The starting design was a 76-residue minibinder directed at a CYTH domain-containing protein from Christiangramia.

Target sequence: MFSSKEIRWFTKNEDKVISIWFSQKKIDFNNAATRTDFYLPLPGKEDIGIKLREGNIEIKHRIAEPEKGQFSKNTQGYFERYTKWSFSTPSDDLLTRQIIHEKRYDWLEVKKERMGLKLKEETNGKIDLLPIDRQIDYGCQIEYTRITINNRTWFTFGLEWFGEKELKVDSELLNDILGNTVFNIGSSMGYAEFLNKGIFKD

Starting design: MIEDIKVKVTLDLGDLPPIDLPLSSDTDPEEAIKEVFELKDFLKQLTDKGVIKSFEIIIKFKEDDKDKEITFKYKN

Structure prediction before any mutation:
């Protein structure tokens, strides 16, 4: 069982400022880390997500009311806190077959093309940028993802803090990534709310 | 010796049909059982908060070549 803090926005159009920041790090959607998640649709449930990822089932629960906060000089969002539980299975499993072939509860296929980096505190107190797949004990993941759901494209920008220590992210870094970008605060939500409320259909 | 751990989780959200999640594991049996107890505690917290209405966990395994079963049920 894991706990995390997150902030995230969903938009219909690509933000070129963010994409350019990643491209300066040699990361773009053509070389993005790809992942397909299958979400159980839970109509109207904003605080619980159930998904199948690579043969593992994950249950993620938002444990408190979202907190409105300033994220960068021009962008506000809702900070969310989650507990997550997952069951690891190392084999072909019955659940994957049931979801794909039996279409139980019409699980929603969410394809993700993830441009991302992990932030780690160095011994000198500076923040280091690591590949998204690097395993570290605690840190913050920055992600800009192109998502495909039922042939519709969305984009999501978000940060996820993980591990026992909450890494302090420098506001200068956040301002560099976003520049003058202003996200509508109403677009700040987690995946569970986005999917279970059917917002992706808009 | 404990082996062949299979887990079935049934979630009742109240306004949807019950959701069955048949799970399996071939990890170290002691670790797999620990994960199931962590799942039980997690689902109990969700039930106490009214996020789910109830749950059932059925654990099937073999111990010394004998079939065994443990069931957890919890309802708000």
């Amino acid at each position: 069982m894991f706990s995390s803090k997150e902030i995230r926005w969903f938009t219909k159009n690509e933000d070129k400022v963010i994409s350019i920041w990643f491209s300066q790090k040699k990361i773009d959607f053509n070389n993005a880390a790809t992942r397909t998640d299958f979400y159980l649709p839970l109509p109207g449930k904003e605080d619980i997500g159930i998904k199948l990822r690579e043969g593992n089932i994950e249950i993620k629960h938002r444990i408190a009311e979202p907190e409105k906060g300033q994220f960068s000089k021009n962008t506000q969002g809702y900070f969310e806190r989650y507990t997550k539980w997952s069951f690891s299975t190392p084999s072909d499993d019955l659940l994957t077959r049931q979801i794909i072939h039996e279409k139980r509860y019409d699980w929603l296929e969410v394809k993700k093309e993830r441009m991302g980096l992990k932030l780690k505190e160095e011994t000198n107190g500076k923040i280091d940028l690591l590949p998204i797949d690097r395993q570290i004990d605690y840190g913050c993941q920055i992600e800009y993802t192109r998502i495909t759901i039922n042939n519709r494209t969305w984009f999501t920008f978000g940060l996820e803090w993980f591990g026992e220590k909450e890494l302090k992210v420098d506001s200068e870094l956040l301002n560099d990534i976003l520049g003058n970008t202003v996200f509508n605060i109403g677009s700040s939500m987690g995946y569970a709310e986005f999917l279970n409320k059917g917002i992706f259909k808009d | 010796m404990i082996e062949d751990i299979k887990v079935k989780v049934t979630l009742d959200l109240g306004d949807l049909p019950p959701i069955d999640l048949p799970l399996s594991s071939d990890t170290d049996p002691e670790e797999a059982i620990k994960e199931v107890f962590e799942l039980k505690d997690f689902l109990k917290q969700l039930t106490d908060k009214g996020v789910i209405k109830s749950f059932e966990i059925i654990i099937k395994f073999k111990e010394d070549d004998k079939d065994k079963e443990i069931t957890f049920k919890y309802k708000n």

The binder's second strand lay across target L40, I57, F87 and L95, while its first helix rested on target I59, H61, T83 and W85. A binder loop reached target L42, P43 and K45. All structures and binding outcomes here were computed, and none was measured.

## Variant 1: P18L+L39F+F42W

Under P18L+L39F+F42W, predicted affinity moved upward. In the binder's helix, L39 had touched only target W85, whereas F39 also reached I59 and F87. W42 kept the contacts of F42 and added a hydrogen bond to target T83, something a phenyl ring cannot donate. Loop position 18 kept its backbone hydrogen bond to target Y105, and binder S24 gained one with target S88. Fuller aromatic packing plausibly helped, though no replacement could be credited alone. This became the baseline.

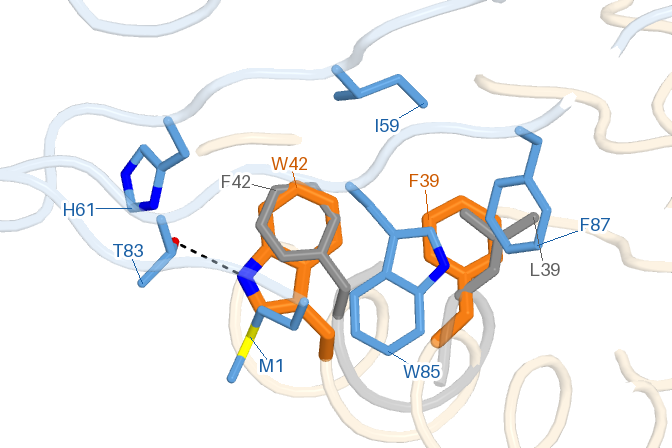
F42W and L39F near target I59, T83, W85 and F87, with old side chains gray, new ones orange and target residues blue. Dashes in these pictures mark polar contacts in a single prediction; the text counts only contacts that most of the models share.

## Variant 2: E38F

In the E38F variant, predicted recognition of the target was far poorer. The binder's helical E38 had lain against target W85; with phenylalanine there, no reliable complex emerged. A rigid ring may have fitted badly where a flexible, charged chain had served. The baseline stood.

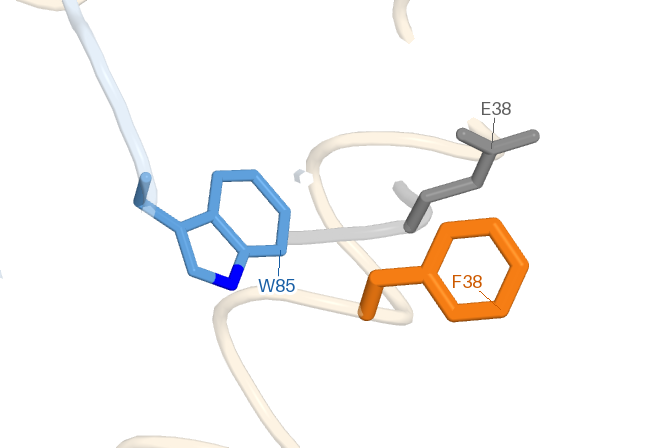
E38F beside target W85.

## Variant 3: L16F

Introducing L16F gave an improvement in predicted binding. In the binder's loop, leucine had covered target L42 and P43, and phenylalanine extended that coverage to K45. The broader ring probably buried more nonpolar surface, which even lysine offers along its stem. F16 was carried forward.

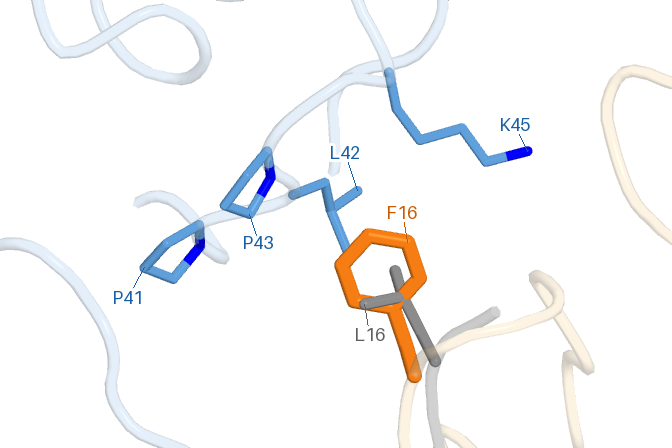
L16F among target P41, L42, P43 and K45.

## Variant 4: F16H+F39L

The F16H+F39L variant was expected to bind much more weakly than the baseline. The smaller, polar H16 retained only target L42, and helical L39 no longer reached target I59. Two hydrophobic patches thinned at once, so either could have driven the decline. Neither replacement was kept.

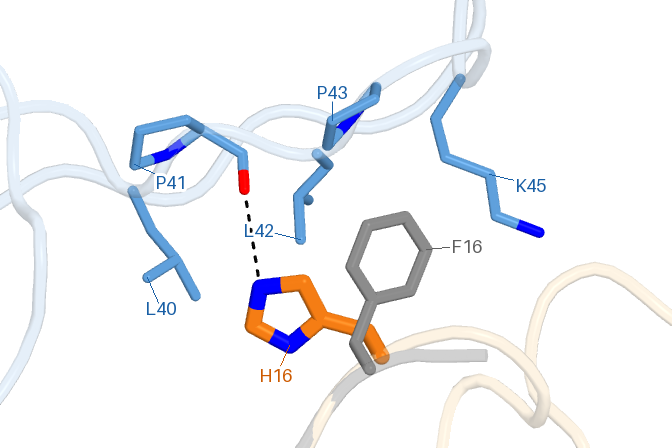
F16H near target L42, P43 and K45.

## Variant 5: S24T+L46Y

Relative to the baseline, S24T+L46Y made a far poorer predicted binder. S24, on the binder's second strand, had formed backbone and side-chain hydrogen bonds with target S88, while helical L46 had leaned on target H61. Both replacements added bulk and may have crowded these sites, but the variant could not be placed with confidence. It was set aside.

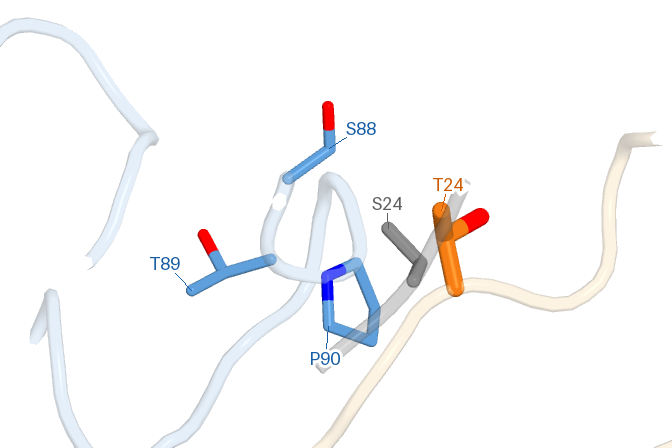
S24T beside target S88, T89 and P90.

## Variant 6: L11N+F39Y

Under L11N+F39Y, modelled affinity fell sharply. L11, on the binder's first strand, had only grazed target I50 and I59, while F39 had nestled against target I59, W85 and F87. Both replacements brought polar groups into greasy surroundings, where shedding water is costly. That might explain why no dependable pose was found, and the baseline remained.

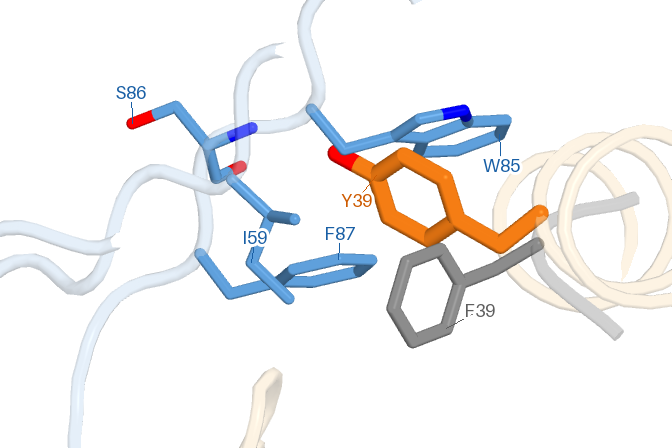
F39Y laid onto the earlier design's pose, near target I59, W85 and F87.

## Variant 7: F16K+L23M+S25G

In the F16K+L23M+S25G variant, computed recognition was much poorer. K16 traded the ring's packing for a hydrogen bond to the backbone of target P41. On the second strand, M23 held target F87 but lost I57, and loop residue G25 gave up a faint touch on target S88. The new bond apparently did not repay the lost packing, and the variant was dropped.

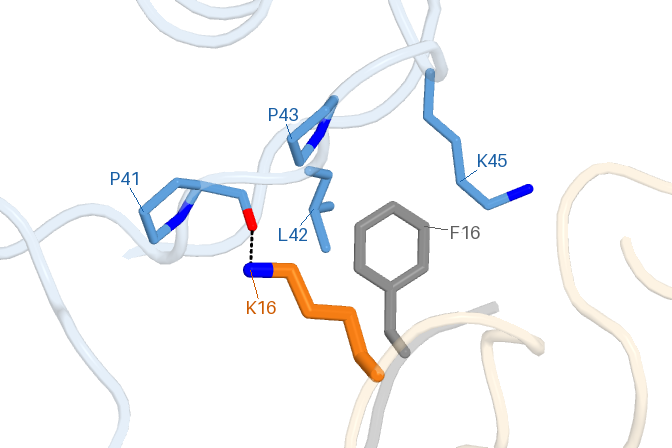
F16K near target P41, L42, P43 and K45.

## Variant 8: T27K+V36L

With T27K+V36L came an improvement in predicted binding. Binder loop position 27 made no lasting target contact before or after. In the helix, V36 had also made none, but the longer leucine reached target F87. That added hydrophobic contact was the likelier cause, although it was not tested alone. Both replacements entered the baseline.

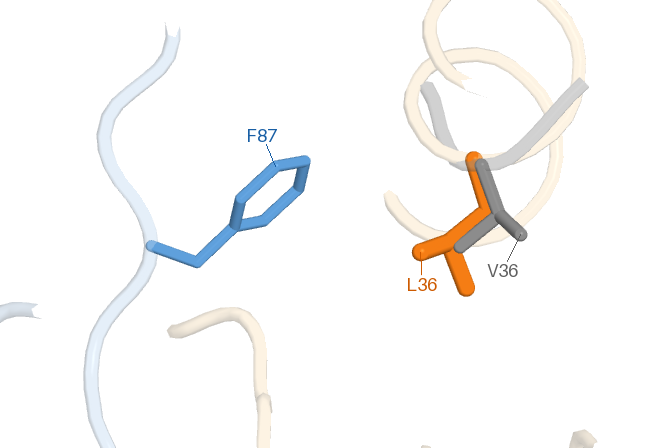
V36L beside target F87.

## Variant 9: L21P+F39H

The L21P+F39H variant was expected to bind far less tightly than the baseline. L21, on the second strand, had sat against target I50, I57 and I59. Proline lacks a backbone NH and tends to disrupt strands, while histidine put a polar ring in place of the well-packed F39. Either might account for the absence of a convincing complex. Both were discarded.

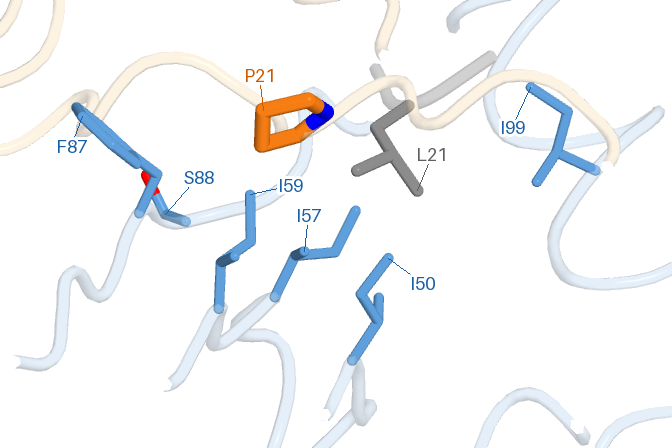
L21P laid onto the earlier design's pose, near target I50, I57 and I59.

## Variant 10: D20T+V51A

Against the baseline, D20T+V51A made a poorer predicted binder. D20, on the second strand, had formed a salt bridge with target R104 and a backbone hydrogen bond to Y105; neutral threonine merely brushed Y105. In a binder loop, A51 lost valine's packing on target I48 and H61 and gained a backbone hydrogen bond to K45. The exchange seemed a net loss and was not retained.

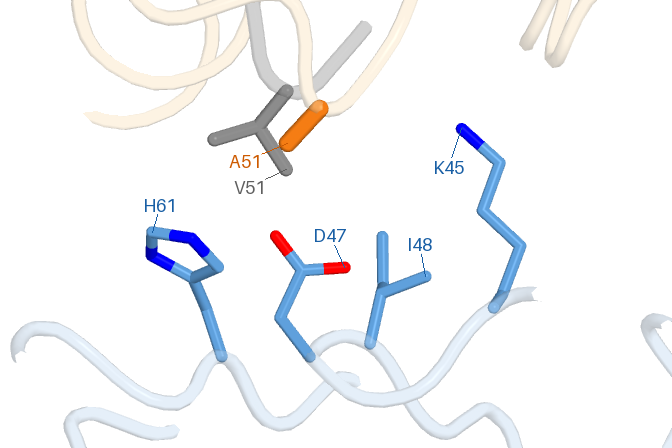
V51A near target K45, I48 and H61.

## Variant 11: L18S+E35K+F39L

Under L18S+E35K+F39L, predicted affinity dropped steeply. Loop residue S18 lost the backbone bond to target Y105. Helical E35 had packed against target W85 and F87, but lysine scarcely met W85, and L39 again fell short of target I59. Binder D20 also lost its bonds, suggesting a wider shift in the interface. The baseline was unchanged.

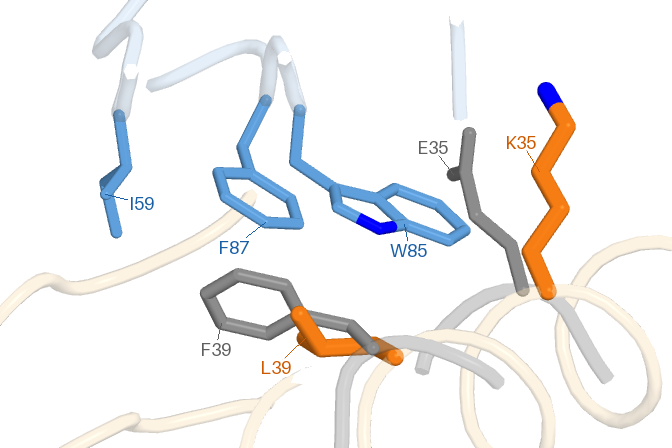
F39L and E35K near target I59, W85 and F87.

## Variant 12: L11M+L21M+S25D

In the L11M+L21M+S25D variant, predicted recognition was far poorer. M11 settled onto target I59, but M21 lost target I50 and D25 made no persistent contact. Binder K8 and P22 also slipped off target L95 and P90, respectively. Flexible methionines may have seated the strands less well, though these modest changes did not clearly explain so large a decline. None was kept.

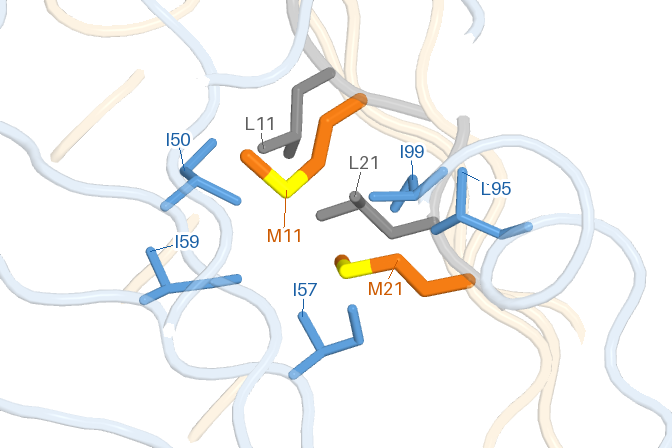
L21M and L11M near target I50, I57 and I59.

## Variant 13: S24A+L36E+F39L

Introducing S24A+L36E+F39L brought a large decline in predicted binding. A24 preserved the backbone pairing with target S88 but had no hydroxyl for side-chain bonds. Charged E36 left target F87, L39 lost target I59, and binder D20 lost its salt bridge. Polar anchoring and packing probably suffered together, and the baseline held.

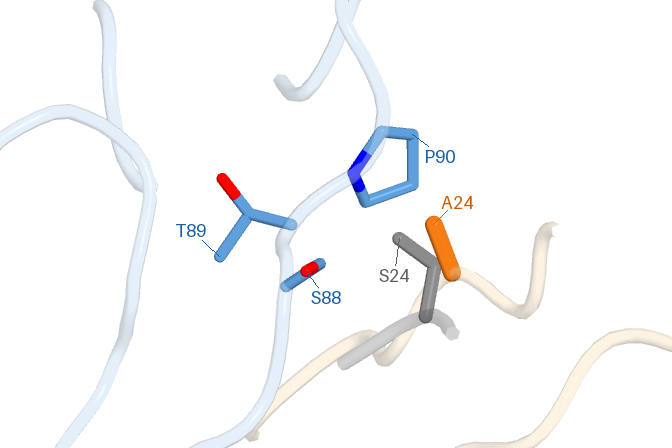
S24A beside target S88, T89 and P90.

## Variant 14: D65G

The D65G variant was expected to bind about as tightly as the baseline. Neither side chain at this binder loop position engaged the target, which probably explained the indifference. D65 stayed.

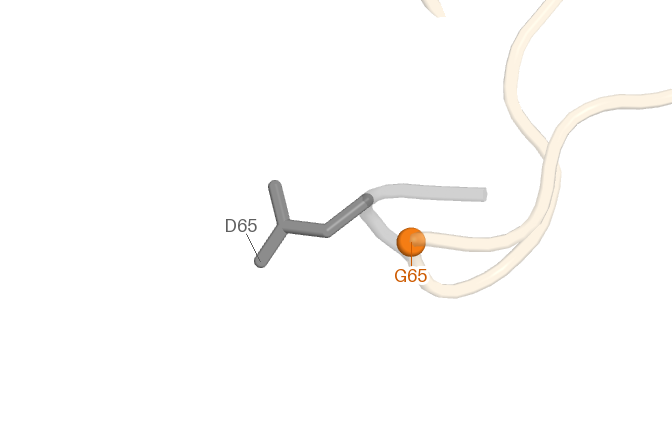
D65G, with no target residue close enough to be drawn.

## Variant 15: L13E+I19F+I52L

Compared with the baseline, L13E+I19F+I52L made a much poorer predicted binder. Loop residue L13 had packed on target L42, strand residue I19 on target L40, and loop residue I52 only lightly on target I48. No trustworthy pose remained. Charge at 13 or bulk at 19 could have been responsible, and the variant was not adopted.

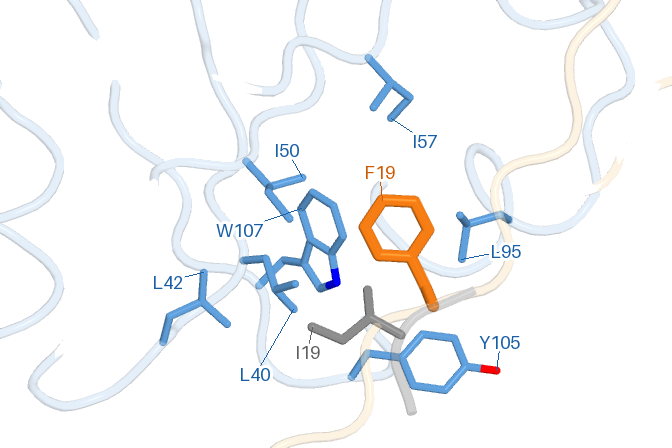
I19F near target L40, L42 and Y105.

## The resulting design

The best design was variant 8, carrying L16F+P18L+T27K+V36L+L39F+F42W. It had a confidently modelled interface and was predicted to bind far better than the start.

Final design: MIEDIKVKVTLDLGDFPLIDLPLSSDKDPEEAIKELFEFKDWLKQLTDKGVIKSFEIIIKFKEDDKDKEITFKYKN

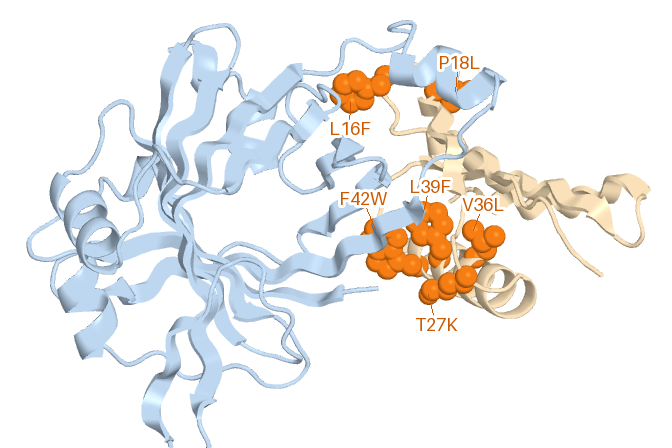
The final complex, with the target pale blue, the binder pale orange and side chains that differ from the start as orange spheres.

The predictions favored broad hydrophobic coverage of this target. On the binder's helix, that meant L36, F39 and W42 over target I59, W85 and F87, with W42 also bonding to T83. On its second strand, L21 and L23 covered target I57 and its neighbors, while in the loop L13 and aromatic F16 covered target L42. The favored polar anchors were a small hydroxyl at binder 24 for target S88 and an acid at binder 20 for target R104.

The predictions argued against phenylalanine at binder 38, polar or charged side chains at 13, 16, 36 and 39, a smaller residue at 39, and proline at 21. Of these warnings, only the one against E38F rested on a replacement tested alone.